Scientist: This site on a nitroreductase domain-containing protein from Rhodococcus sets aromatic side chains beside acidic loops. How does a nanobody cover the greasy parts while satisfying the polar ones?

The target is: MGTGGTPSERTSLSLGSGAFQVYDESISDRLSDLLSHYFDHPRMYCFAQDWRGIQFFILDKLTQNKPETMVYIYDPARGIAEELLPYGLLLLRIADGTILNGCALDRFAFWLQQAGLSSLDVGQCITPRVFVFLGGNEEDYDTDPRSAIRPALRVCILEDEKEAER

The starting nanobody is: EVQLVESGGGLVQTGGSLRLSCTASGSLFRFYRMGWYRQVPGTQYELVAGISVFGTTKYEDSVKGRFTISRDNAKNTLYLQMNSLKPEDTGMYYCAGRRIGRRKLSWGQGTQVTVSS

Predicted starting complex, target first:
């Protein structure tokens, strides 16, 4: 994946036609910065997402060389963040493709069919019209399926503007 | 809709200590950014100490080194250990938090802290 310290020569990796996506350095750096600020926690390293916009990250980039470092997920649509599994195990599941078993592939395939697409680009995700934790239905997309495509960078910072007037 | 209930306030002499507790309803506490706020009557609430979802802490300058915020997600409980108390620490202390993805704070009822000379 990474080549260490060098400029953004790394390319992204897409599994399952975009169902699971490993970020290039540019997207990773931007999401890492956004999540670190959002969660008020320094040095987070966000390196992947699935098609639903669930972000995969570790709490401290300086520990990414340790296979036992815990990987977390952040699911914007459900408003949760949880431990998932050790980084070394996650990398193995990326390499052997079994990470896709947790990506709701049937739902993703249905969406691709409705949108007339063969894949989803790395850095993009599909979000419901209203996030689930706000009372939405996870299958309630825009009337145009392609309008449900969102950059992960925008999804991760969405908050209810009415509540922010404090 | 988390419900927050504070306890541990009271009257203490200058230099003393108090430990505030805040218990949260439900199973979603671990997804909340939490903080302790205080208010002198007729003023805005000020953040005394905050703790992120992942345990990163922050403190108002006037309490650094004297107060410690902590959380126990297994017990759905937020704490504020208040040491070396001063009369200017007197006020109503509130537990408050907001869930991931929301900006609205949920507030407890408050607990009075009074520091006598």
């Amino acid at each position: 994946m990474g080549t260490g310290g060098t400029p953004s020569e790394r390319t992204s990796l897409s599994l399952g036609s975009g169902a699971f996506q490993v970020y290039d350095e540019s997207i990773s750096d931007r999401l890492s910065d956004l999540l670190s600020h959002y969660f008020d926690h320094p040095r987070m390293y966000c390196f992947a997402q699935d098609w639903r916009g669930i972000q995969f990250f570790i709490l401290d980039k300086l520990t990414q060389n340790k296979p036992e470092t815990m990987v977390y997920i952040y699911d914007p649509a459900r408003g949760i963040a949880e431990e998932l599994l050790p980084y070394g195990l996650l990398l193995l599941r990326i390499a052997d493709g079994t990470i896709l078993n947790g990506c709701a592939l049937d739902r993703f395939a249905f969406w691709l069919q409705q949108a007339g697409l063969s894949s989803l680009d790395v850095g993009q995700c599909i979000t419901p019209r209203v996030f689930v934790f706000l009372g939405g239905n996870e299958e309630d997309y825009d009337t145009d399926p392609r309008s449900a495509i969102r950059p992960a960078l925008r999804v991760c910072i969405l908050e209810d503007e009415k509540e922010a007037e404090r | 809709e988390v419900q927050l209930v504070e306890s541990g306030g009271g009257l203490v002499q200058t230099g003393g200590s108090l430990r505030l507790s805040c218990t949260a309803s439900g199973s979603l506490f671990r997804f909340y950014r939490m903080g302790w706020y205080r208010q002198v009557p007729g003023t805005q609430y000020e953040l005394v100490a905050g703790i992120s979802v992942f345990g990163t802490t922050k403190y108002e300058d006037s309490v650094k080194g004297r107060f410690t915020i902590s959380r126990d997600n297994a017990k759905n409980t937020l704490y504020l250990q208040m040491n070396s108390l001063k009369p200017e620490d007197t006020g109503m202390y509130y537990c408050a938090g907001r869930r991931i993805g929301r900006r609205k704070l949920s507030w407890g009822q408050g607990t009075q802290v009074t520091v006598s000379s």

Colleague: Every structure and binding outcome here is computed, not measured. Numbering runs sequentially along each chain, not by an antibody scheme. Initially, the binder's F54 and I100 meet the target's aromatics, while its R98 and R103 pair with glutamates. Each mutant is compared with the reference, the best design so far.

Scientist: Could R to E at position 99 with L to N at 105, both in CDR3, boost binding?

Colleague: No, predicted binding falls sharply, and no reliable pose emerges. R99 had hydrogen-bonded to the target's R78 backbone, while L105 had no stable contact. A new acid may suit this acidic site poorly, but neither mutation is tested alone.

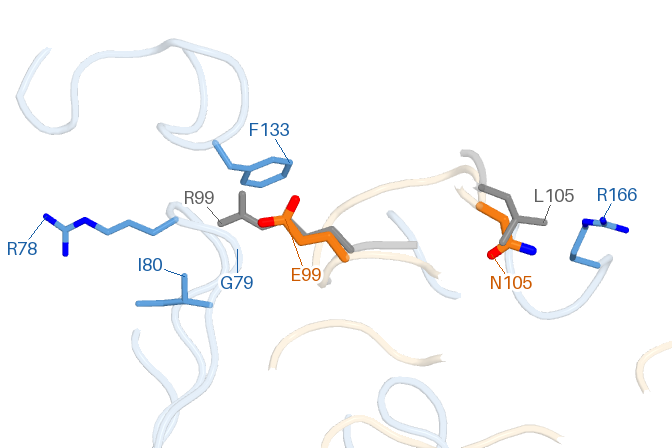
R to E at 99 and L to N at 105 near target R78 and F133, with old side chains gray, new ones orange and target residues blue. Each close-up shows one of several predicted models, with close polar atoms joined by dashes; the text follows the consensus of the predictions, so the two can differ.

Scientist: Tell me whether F to Q at position 31, in CDR1, gains or loses affinity.

Colleague: It gains predicted affinity and becomes the reference. Glutamine keeps phenylalanine's contact with target I80 and adds a hydrogen bond to the A81 backbone. Its amide probably suits this strand, outweighing the lost salt bridge between binder R30 and target E82.

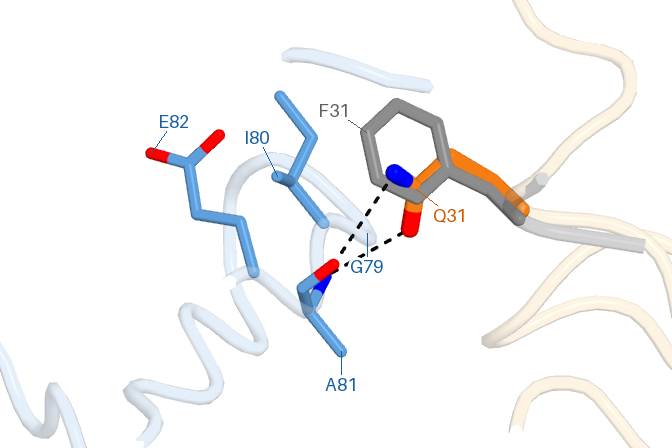
F to Q at 31 beside target I80 and A81.

Scientist: Should S to I at position 52, in CDR2, go into affinity maturation?

Colleague: No, it is predicted to undermine binding. Serine only grazes target F39 and D40. Isoleucine rests against target H41, but binder F54 loses its contact there, and binder R33 trades a hydrogen bond to target Y38 for a salt bridge with D40. A branched hydrocarbon may crowd this polar spot.

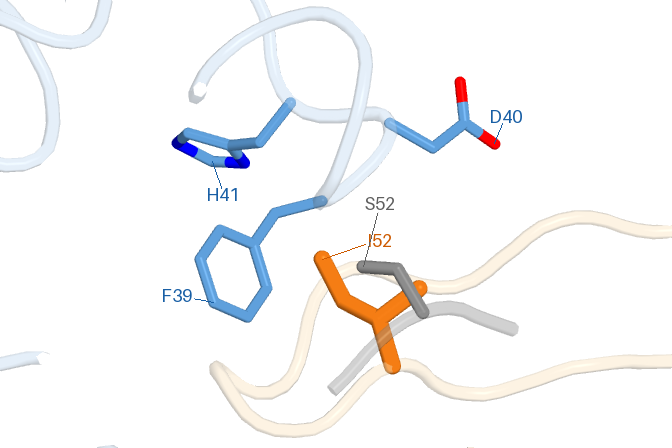
S to I at 52 beside target F39, D40 and H41.

Scientist: Is the mutant with Q to L at 31, R to E at 99 and R to L at 102 worse than the reference?

Colleague: Yes, far worse in the prediction, with no dependable pose. The replaced binder residues had hydrogen-bonded to the target backbone at A81, R78 and F133, respectively. Losing these anchors may explain it, though the blame cannot be divided.

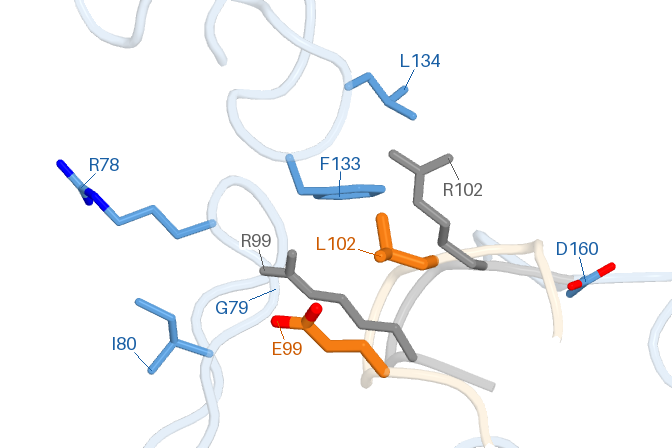
R to L at 102 and R to E at 99 near target R78, F133 and D160.

Scientist: Do F to W at position 54, in CDR2, and R to I at 103, in CDR3, render the binder less effective?

Colleague: Yes, much less by prediction, and its placement becomes uncertain. F54 had nestled among target F39, H41, F57, L59 and Y72, and R103 had formed salt bridges with target E159 and E161. Tryptophan may be too large, and isoleucine cannot pair with acids. Either could be responsible.

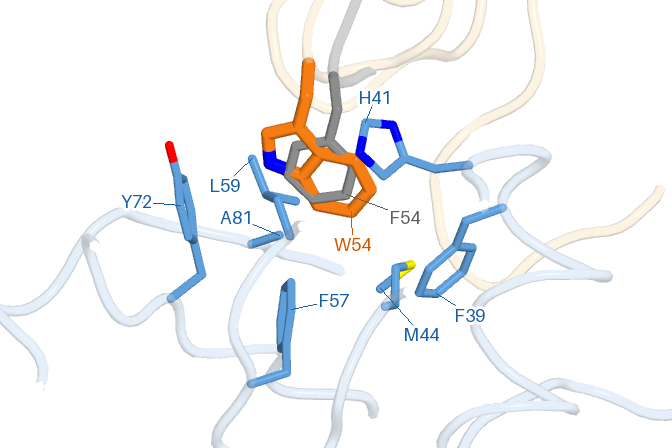
F to W at 54 among target F39, F57, L59 and Y72.

Scientist: Could F to D at position 54 alone boost binding?

Colleague: No, expected binding drops steeply, with no trustworthy pose. Aspartate probably leaves the phenyl ring's pocket underfilled and brings a charge that is costly to bury.

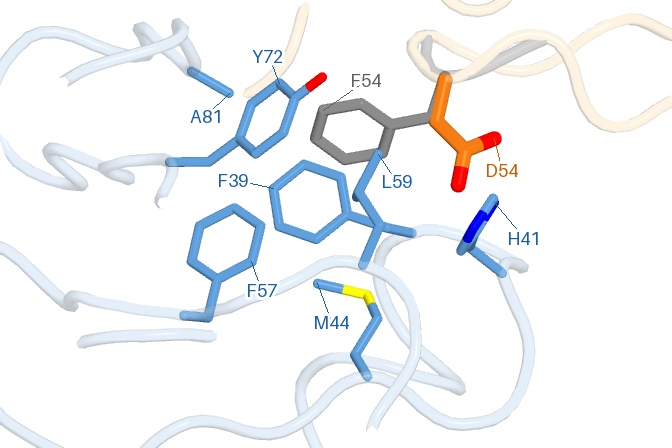
F to D at 54, laid onto the reference pose, among target F39, F57 and Y72.

Scientist: Does T to V at position 56, in CDR2, gain or lose affinity?

Colleague: It loses predicted affinity. Valine has threonine's shape without the hydroxyl, so a hydrogen bond to target H41 becomes simple packing. Binder F54 also loses touch with H41. That histidine seems to prefer having a polar partner.

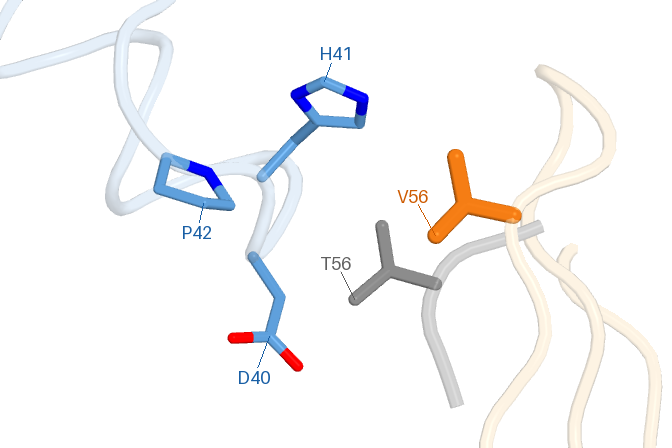
T to V at 56 beside target H41.

Scientist: Should S to N at 52 with T to H at 56 go into affinity maturation?

Colleague: Yes, the pair is predicted to boost binding and becomes the reference. Where serine made glancing contact, asparagine hydrogen-bonds to target H41 and the backbone of F39 and D40. Histidine gives up threonine's hydrogen bond but lies against target H41 and P42. They may work together, with N52 taking over the polar role.

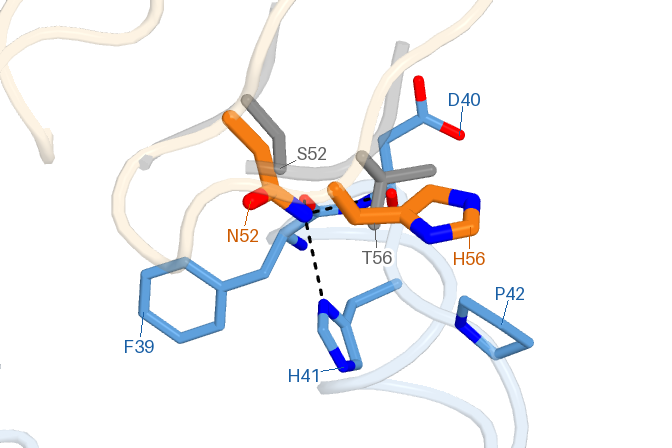
T to H at 56 and S to N at 52 beside target F39, D40, H41 and P42.

Scientist: Is G to L at position 101, in CDR3, worse than the reference?

Colleague: Yes, modelled binding is weaker. Leucine reaches target Y38, Y74, C156, I157 and L158 and makes a backbone hydrogen bond with E159. However, glycine's backbone bond to target Y38 disappears, and binder I100 lets go of target G79, I80 and A81. The added packing apparently doesn't repay that disturbance.

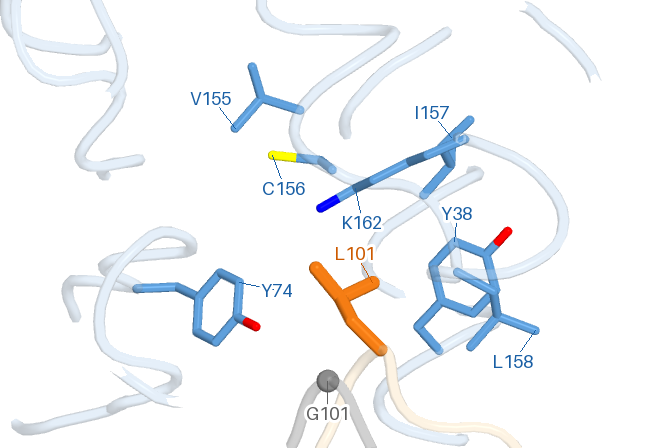
G to L at 101 near target Y38, Y74, I157 and L158.

Scientist: Does K to P at position 58, in CDR2, render the binder less effective?

Colleague: Yes, less effective as predicted. Lysine lies against target D40 and forms a salt bridge with it, whereas proline makes no lasting contact. The missing charge pair is the likely cause, though proline may also strain the backbone.

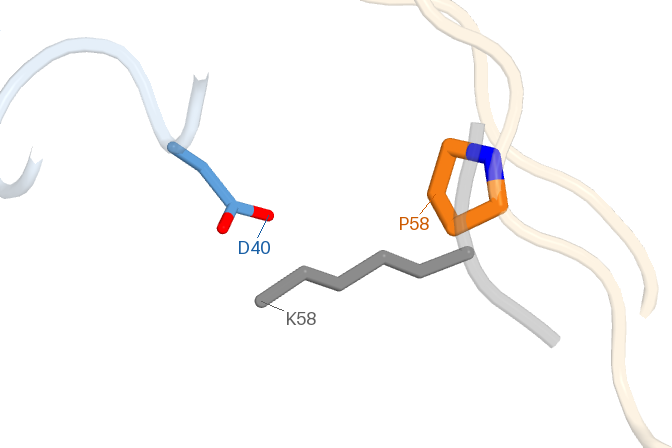
K to P at 58 near target D40.

Scientist: Could L to D at 28 in CDR1, with G to K at 101 and K to G at 104 in CDR3, boost binding?

Colleague: Yes, predicted binding improves, making this the reference. K101 keeps the backbone bond to target Y38, lies along Y74, P76 and F133, and hydrogen-bonds to the backbone of V155, L158 and D160. Lysine plausibly fits because its slender chain can pack while its amine reaches carbonyls. Binder position 28 stays clear of the target, and 104 goes from no stable contact to brushing target E163. The contacts point to K101, but it is not tested alone.

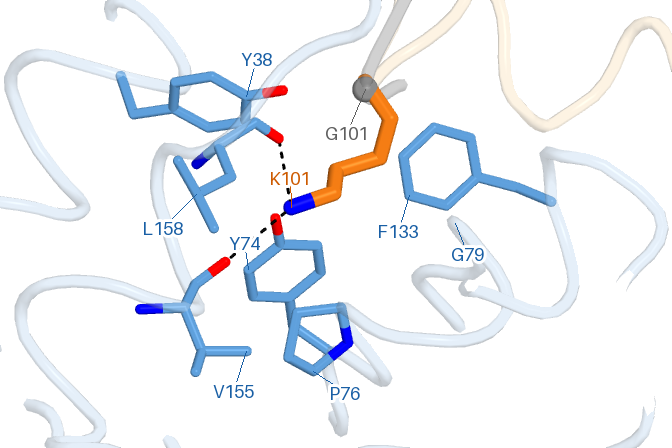
G to K at 101 among target Y38, Y74, F133, V155 and L158.

Scientist: Tell me whether I to D at 100 with G to R at 104, both in CDR3, gains or loses affinity.

Colleague: It loses a great deal of predicted affinity, and the pose moves. Isoleucine had covered target F39, Y74, G79 and I80; aspartate instead hydrogen-bonds to Y38 and touches F133. R104 sits near the target's like-charged R166, and binder R98 loses its salt bridge with E159. Lost hydrophobic packing and repulsion could both contribute.

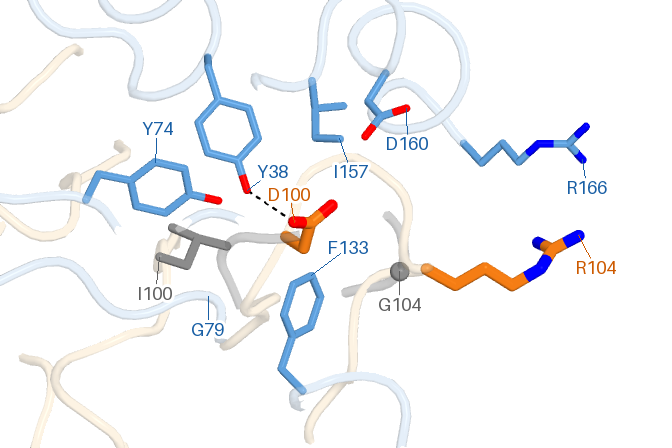
I to D at 100 and G to R at 104 near target Y38, Y74, F133 and R166.

Scientist: Should F to S at position 54 go into affinity maturation?

Colleague: No, it is predicted to undermine binding severely, leaving no credible pose. Serine is uncharged, so charge alone cannot explain this position's sensitivity. The target's pocket probably needs filling with a nonpolar group.

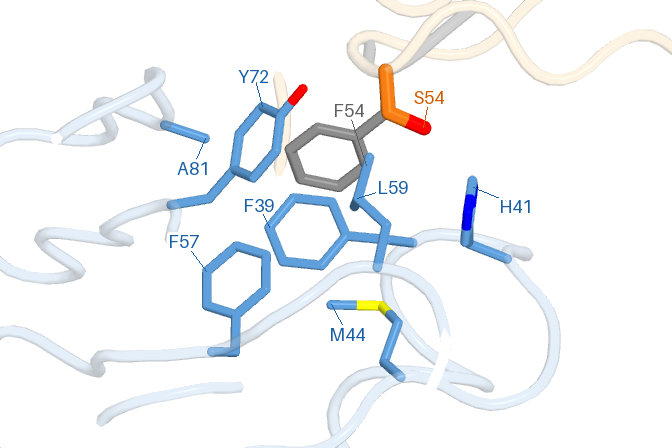
F to S at 54, laid onto the reference pose, among target F39, F57 and Y72.

Scientist: Is the mutant with N to S at 52, H to T at 56 and K to G at 101 worse than the reference?

Colleague: Yes, computed binding is far worse. These reversions remove N52's hydrogen bonds, H56's packing against target H41 and P42, and K101's side-chain contacts. Threonine regains its bond to H41 and glycine keeps the backbone bonds, apparently too little to compensate. Binder D28 and G104 remain, so they cannot sustain the gains by themselves.

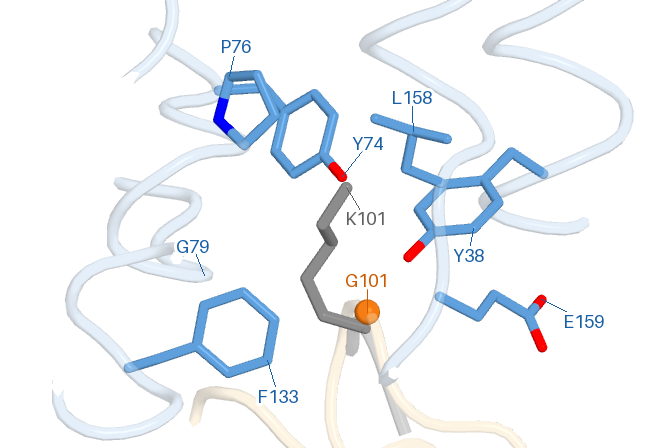
K to G at 101 near target Y38, Y74, F133 and L158.

Scientist: Do V to F at 53 and F to G at 54, both in CDR2, render the binder less effective?

Colleague: Yes, far less effective in the model. Valine had touched only target F39, while F53 also reaches F57, Y72 and A81. But G54 merely skims H41 and L59, binder N52 loses its bond to H41, and binder I100 leaves target Y74 and I80. A neighboring ring seems unable to stand in for F54.

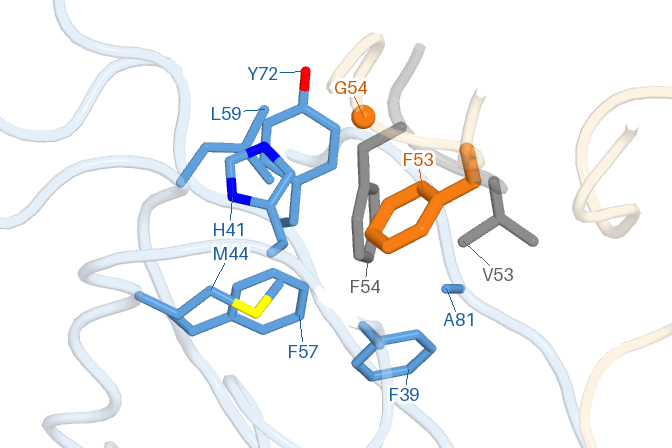
F to G at 54 and V to F at 53 among target F39, H41, F57, L59 and Y72.

Scientist: Which design comes out best?

Colleague: The one carrying D28, Q31, N52, H56, K101 and G104. It is predicted to bind far better than the start, with a confidently modelled interface.

Its sequence is: EVQLVESGGGLVQTGGSLRLSCTASGSDFRQYRMGWYRQVPGTQYELVAGINVFGHTKYEDSVKGRFTISRDNAKNTLYLQMNSLKPEDTGMYYCAGRRIKRRGLSWGQGTQVTVSS

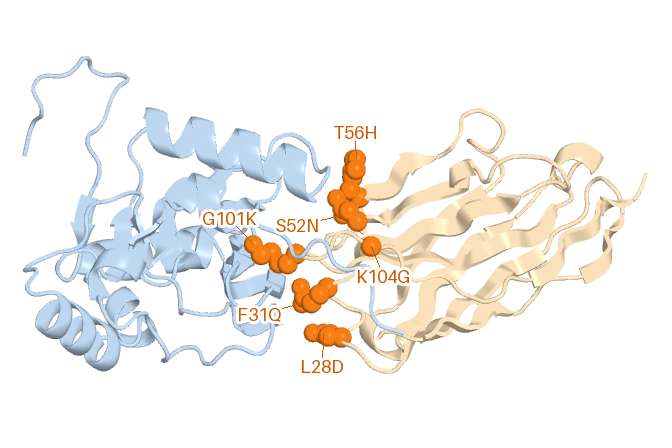
The final complex, with the target pale blue, the binder pale orange and side chains that differ from the start as orange spheres.

Scientist: So what does this target want from a binder?

Colleague: The predictions favor a hydrophobic center, with phenylalanine at binder position 54 in the pocket around target F39, F57 and Y72, and probably isoleucine at 100 against Y74. Around it they favor hydrogen bonds to the target backbone from glutamine at 31, asparagine at 52 and lysine at 101, with histidine at 56 packing beside H41. Positive side chains at 58, 98, 102 and 103 meet target D40 and the acidic stretch from E159 to E161.

They disfavor small or charged residues at 54, proline at 58, and branched hydrocarbons at 52, 56 or 101, even where these add packing. Acids at 99 or 100 and arginine at 104 also look unfavorable, though that evidence comes only from combined mutations.